# Redesigning a nanobody against a Shewanellaceae thioesterase-like protein

The target, a thioesterase-like protein from Shewanellaceae: MANSNKCGTQKNSDKQENIDKLLSELQQTWYRTIPVSGFMKIMPVAYSDKEFRVTAPLEPNINLHQTMFAGSIYTLMTLTGWGMVWLQQSLADLQGDIVLVDAKVRYLAPIETAPVAKVSWPDTDMSVLSKGRRLKVKLEVKLYCGDSCCATFEGLYISKPKVSTPG

The starting nanobody, numbered sequentially: QVQLQESGGGVVGPGGSLRLACAFSGRTFSDYPMAWFRQTPGEERDFVAAITPILGITSYGDFVEGRFTITRDNAKNTVNLQMNFLKPEDTADYYCAAGYLPGRREAFYYWGQGTQVTVSS

The two are predicted to dock like this:
């Protein structure tokens, strides 16, 4: 066998499976709670090495020039940042209500094929949420067509801790 | 827990058609992206097609060239692959897979036993 039938180490395989399951739950959360995300067909691709990647097809997001509509570009990058905060909270077994409070976008080039949005997690103290304080994080999202960066987004996200109810 | 069972493989001449089916059980089918992969001896499994659970978004490997169609039937808990205009190069074991994300092969964690498709002149 030109043997790429790797069963990876059991521990690494289990960790990646749990991450992929969380990404699936994120997509379901988007579609159920933000219906426009379903119409846009926004889809998580991967999370590894503190980088989260998200895509959307061109077809439902097309404009009259046969490129991606600027509003879809903004929404894709906004939700990529939101999703990163959600993912980091989930990985830390923490909960909070996430809102975007400020954003800046730059449109650098037309998008003619399905792009990939990428965001990296800065080293942010997540424990503030367990102490009942708001998490505040600034995220930079970059949108790529192949190797070319076609848009950038900077968003300030706040997560408000949730009140736990004894069961 | 998830169990997948393929059917519909067989022998067909070039230009012919086959329809593969995959029965899903053990969990809620409508939650899972589904895919078909194929493998020839000595090679890695190649991506053939995938379909998302809620919106039914499909994707295909480049070699498909519009000849195959993946569909899902949530009422029957099945995913199907209609294969038209078959070529000898399509000869392979075809595997049904289920996972969490349709965009990466590594995100498919559950696999059937496979069904053989042979295209011979």

Nothing here was measured; every structure and every effect on binding was computed.

## Y100K + Y110R

The Y100K + Y110R variant was predicted to lose a great deal of affinity. Both CDR3 tyrosines had hydrogen-bonded to the target's Glu17, and Tyr100 had also rested against Glu17, Asp20, Lys21 and Ser24. Positive charges might seem to suit that acidic helix, but no reliable pose emerged, perhaps because flexible chains could not replace the rings.

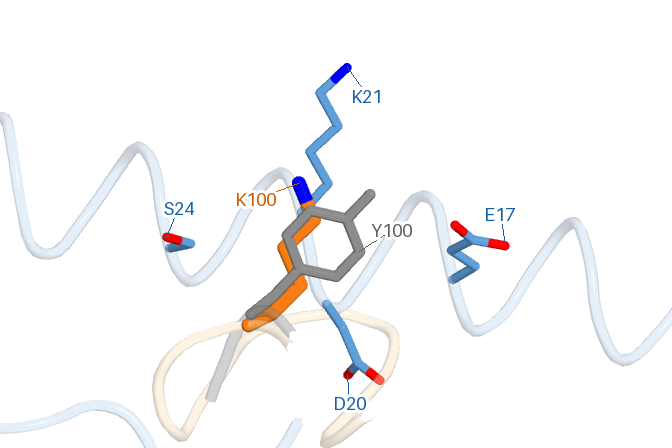
Y100K overlaid on the earlier pose, with the old side chain gray, the new one orange, and target Glu17, Asp20, Lys21 and Ser24 blue. Throughout, dashed lines are the polar contacts of just the one model drawn; a bond that most other predictions lack is treated as absent in the text.

## Y110W

Relative to the starting nanobody, Y110W was predicted to bind better, and it became the current lead. Tryptophan gave up the hydrogen bond to the target's Glu17 and only grazed that residue, so the contacts did not explain the gain.

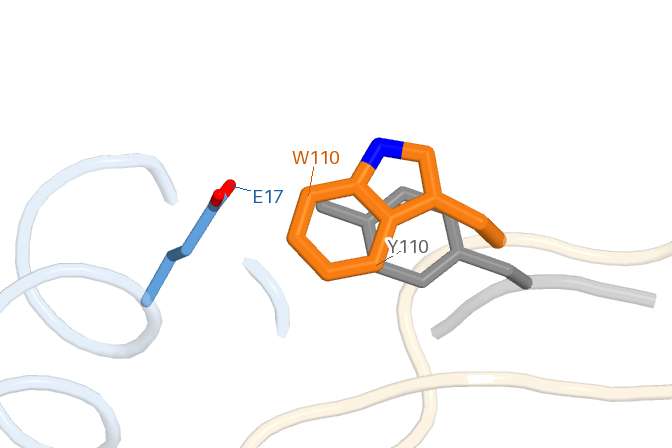
Y110W beside target Glu17.

## L101V + G103F

There was reason to expect that L101V + G103F weakened binding. In CDR3, Leu101 had lain against the target's Asp20, Leu23 and Ser24, whereas valine only skimmed the surface. Phenylalanine reached target Met43, Val45 and Thr55, where glycine had made no lasting contact. The pose shifted, adding CDR2 contacts but costing the binder's Arg104 its packing on Val45. Perhaps the ring was too bulky, though either swap could have been responsible.

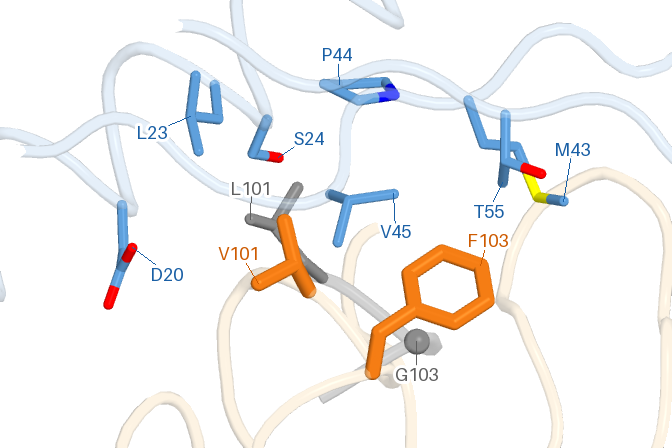
L101V + G103F with target Asp20, Leu23, Met43 and Val45.

## D31L + Y100I

The D31L + Y100I variant lost much of its predicted affinity. No dependable pose remained. Asp31, in CDR1, had merely brushed the target's Gln28, so I suspected the loss of Tyr100's broad contact with the helix.

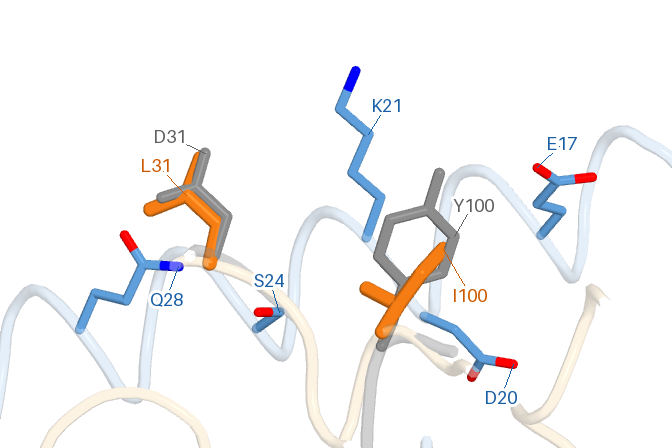
D31L + Y100I overlaid on the earlier pose, near target Glu17, Asp20, Lys21 and Gln28.

## Y100L

Compared with the current lead, Y100L was predicted to bind far worse. Here we had position 100 on its own. Leucine kept the target's Asp20 and Lys21 but missed Glu17 and Ser24, and the binder's Arg104 stopped packing on target Val45. Hydrophobicity alone apparently could not replace tyrosine's reach.

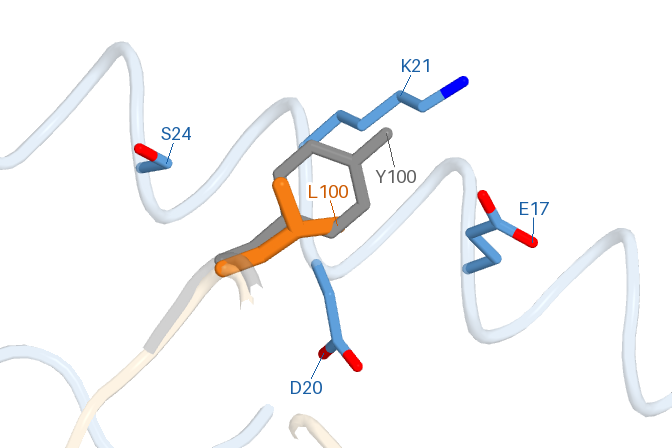
Y100L with target Glu17, Asp20, Lys21 and Ser24.

## G103V + Y109F

We could expect G103V + Y109F to make binding much weaker. Gly103 had no stable partner, but Tyr109, also in CDR3, had packed against the target's Glu17 and Asp20 and hydrogen-bonded to Asp20. Phenylalanine lacks the hydroxyl for that bond, a plausible reason why no trustworthy pose appeared.

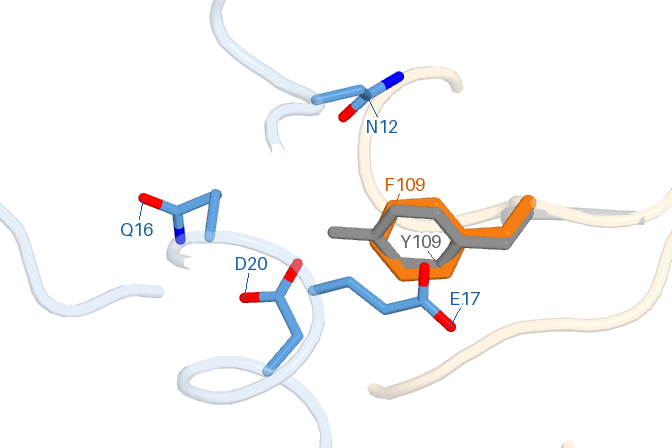
Y109F overlaid on the earlier pose, near target Gln16, Glu17 and Asp20.

## Y100F + Y109F

The Y100F + Y109F variant suffered a large predicted loss of affinity. Both rings were retained, yet the complex could not be modelled convincingly. I inferred that at least one hydroxyl mattered beside the target's Glu17 and Asp20.

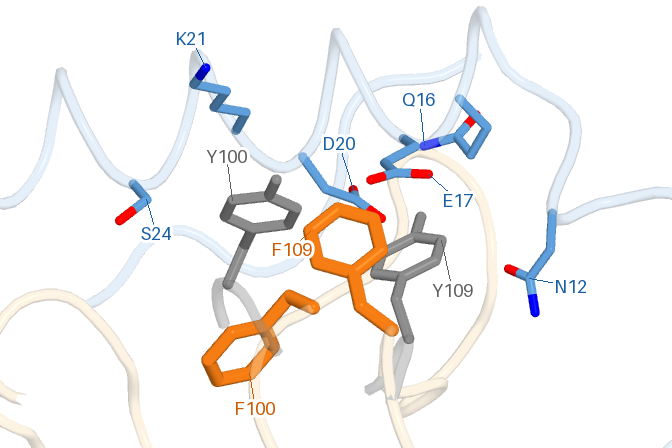
Y100F + Y109F overlaid on the earlier pose, near target Glu17, Asp20, Lys21 and Ser24.

## R104T + E106M

Against the current lead, R104T + E106M was expected to bind far worse. In CDR3, Arg104 had formed a salt bridge with the target's Asp20, hydrogen-bonded to the Val45 backbone, and leaned on Val45 and Ala46. Glu106 had hardly met Asp20. Short, neutral threonine was unlikely to link helix and strand that way, which may explain why the pose became uncertain.

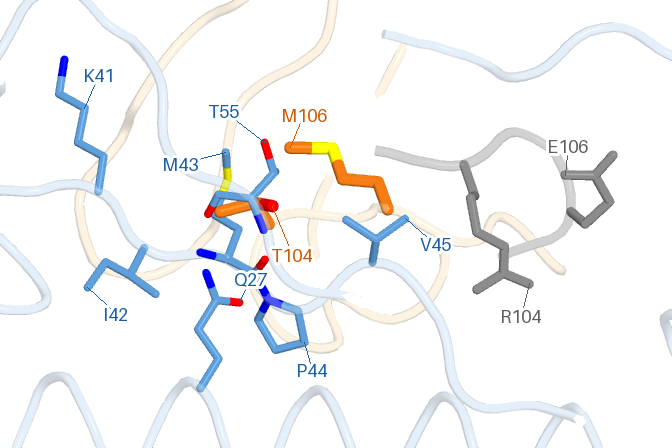
R104T + E106M overlaid on the earlier pose, near target Met43, Pro44 and Val45.

## L55Q + I57R

The predictions suggested that L55Q + I57R weakened binding greatly. In CDR2, Leu55 had nestled against the target's Tyr31 and Gly38, and Ile57 against Lys41. No credible pose survived, possibly because nonpolar packing was lost or arginine repelled the lysine.

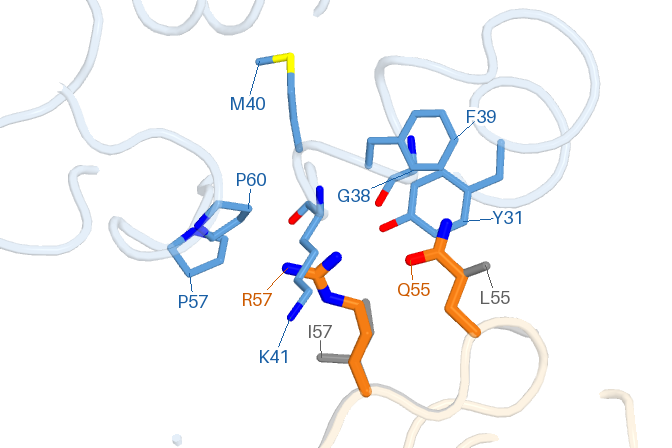
L55Q + I57R overlaid on the earlier pose, near target Tyr31, Gly38 and Lys41.

## G103E + Y109Q

The G103E + Y109Q variant's predicted affinity fell sharply. Its placement was unresolved. Glutamine can hydrogen-bond, but has no ring to lay over the target's Glu17 and Asp20, while glutamate put a charge where glycine had needed no partner. Either could have hurt.

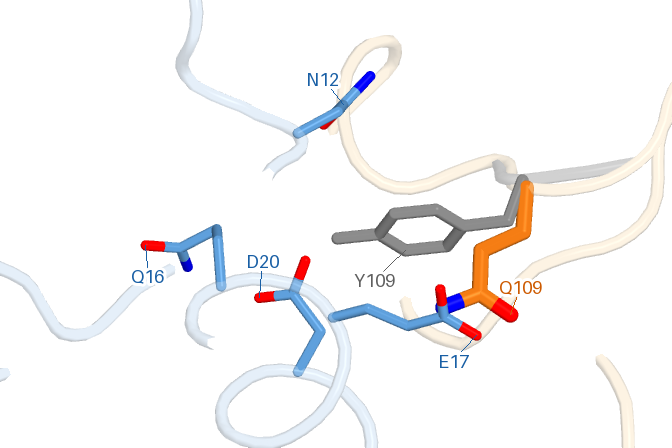
Y109Q overlaid on the earlier pose, near target Gln16, Glu17 and Asp20.

## G56D + G103V

Relative to the current lead, G56D + G103V was predicted to bind better, and both swaps were carried forward. Position 56, in CDR2, made no steady contact before or after. Val103, unlike glycine, settled onto the target's Met43 and Val45. The pose shifted, bringing binder Ile54 onto target Tyr31 and binder Ile57 onto Met43. Compact hydrophobic packing seemed the likelier cause, though it was not isolated. Valine's fit here also pointed to Y109F as the trouble in their earlier pairing.

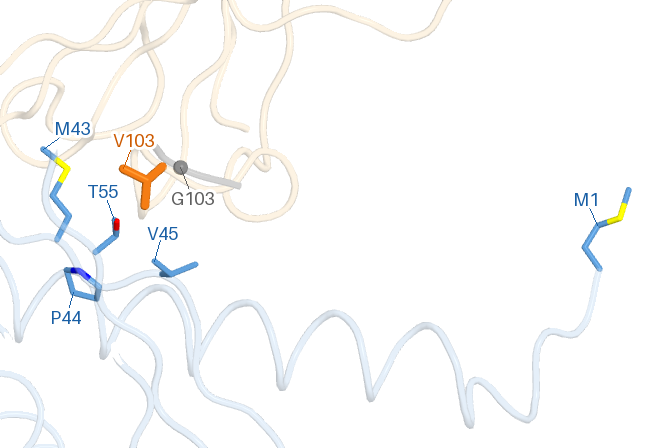
G103V with target Met43, Pro44, Val45 and Thr55.

## R27H

There was reason to expect that R27H left binding about the same, so it was not kept. Neither residue at this CDR1 position held onto the target. Elsewhere, gains at the target's Gln28 and Tyr31 may have offset lost contacts with Glu17 and Ala46.

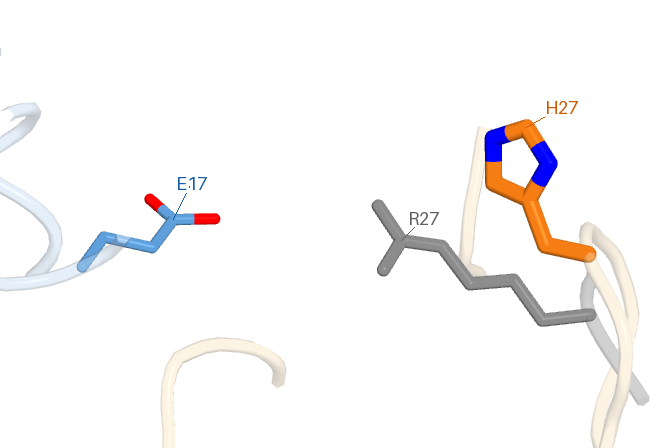
R27H with target Glu17.

## I54T + L101V

The I54T + L101V variant gained predicted affinity and became the current lead. Threonine kept the target's Tyr31 and traded Gln28 for Arg32, a plausible neighbor for a small polar group. Val101 kept leucine's contacts with target Asp20 and Leu23 and added Val45. The binder's Asp31 and Thr58 gained backbone hydrogen bonds to target Gln28 and Lys41, respectively, although some packing on Met43 and Ala46 was lost. Neither swap could claim sole credit, but Val101 apparently fitted better beside Val103 than beside Phe103.

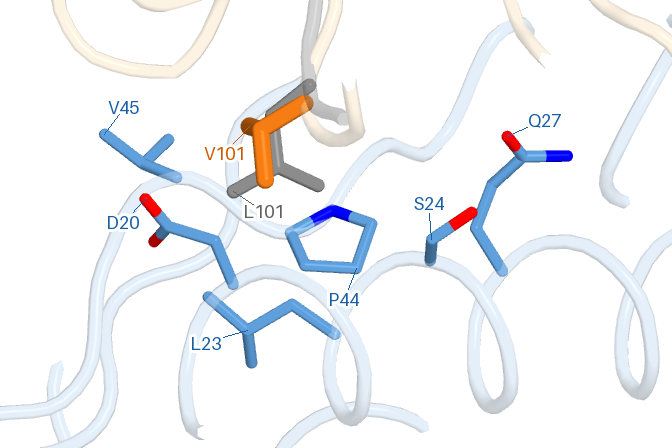
L101V with target Asp20, Leu23 and Val45.

## Y109M

Next to the current lead, Y109M was predicted to bind worse. Methionine still touched the target's Glu17, but lost tyrosine's packing on Asp20 and its hydrogen bonds to Asp20 and the Glu17 backbone. This lone swap suggested that the position needed more than nonpolar bulk.

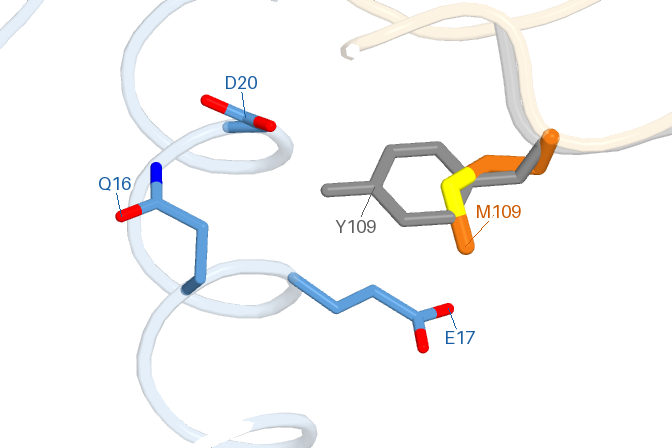
Y109M with target Gln16, Glu17 and Asp20.

## T54Y + Y109I

We could expect T54Y + Y109I to weaken binding severely. Tyr54 hydrogen-bonded to the target's Gln28 but left Tyr31 and Arg32, and nearby contacts from binder Asp31, Pro53 and Ile57 fell away. Ile109, like methionine, retained only packing on target Glu17. Both changes may have contributed.

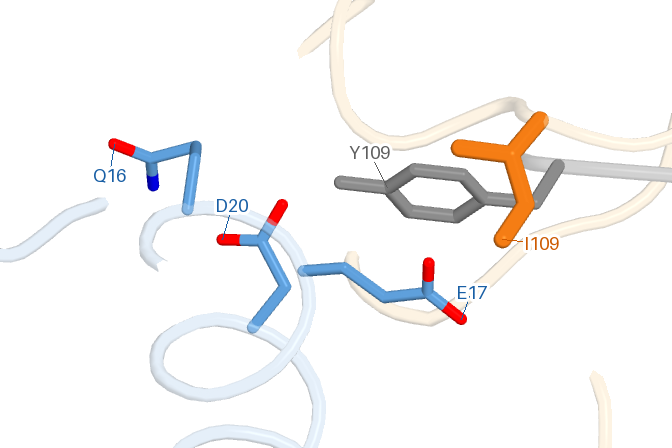
Y109I with target Gln16, Glu17 and Asp20.

## What this target wanted

The best design combined I54T + G56D + L101V + G103V + Y110W. It had a confidently modelled interface and was predicted to bind far better than the starting nanobody.

Its sequence: QVQLQESGGGVVGPGGSLRLACAFSGRTFSDYPMAWFRQTPGEERDFVAAITPTLDITSYGDFVEGRFTITRDNAKNTVNLQMNFLKPEDTADYYCAAGYVPVRREAFYWWGQGTQVTVSS

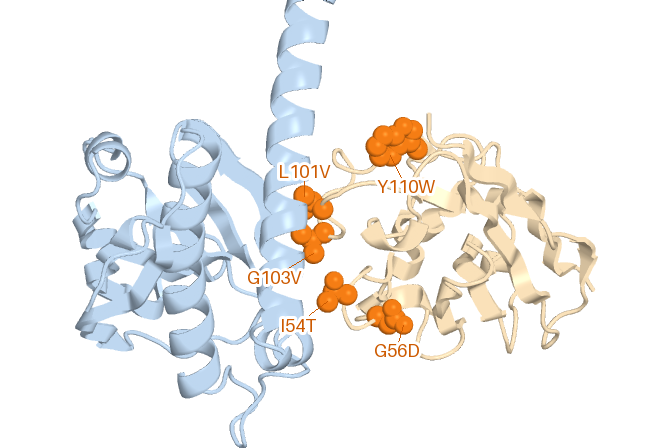
The final complex, with the target pale blue, the binder pale orange, and changed side chains as orange spheres.

So what did the predictions favor? In CDR3, they favored tyrosines at 100 and 109, offering rings and hydrogen bonds to the target's Glu17 and Asp20, and Arg104 linking target Asp20 to the Val45 backbone. Compact valines at 101 and 103 suited the target's hydrophobic Leu23, Met43 and Val45. In CDR2, they favored small Thr54 with nonpolar Leu55 and Ile57 around target Tyr31. Trp110 and Asp56 were retained without a clear contact explanation.

The clearest thing to avoid was replacing Tyr100 or Tyr109. Removing Arg104, making positions 55 and 57 polar, and putting large rings at 54 or 103 also looked unfavorable, although those swaps were only seen in pairs.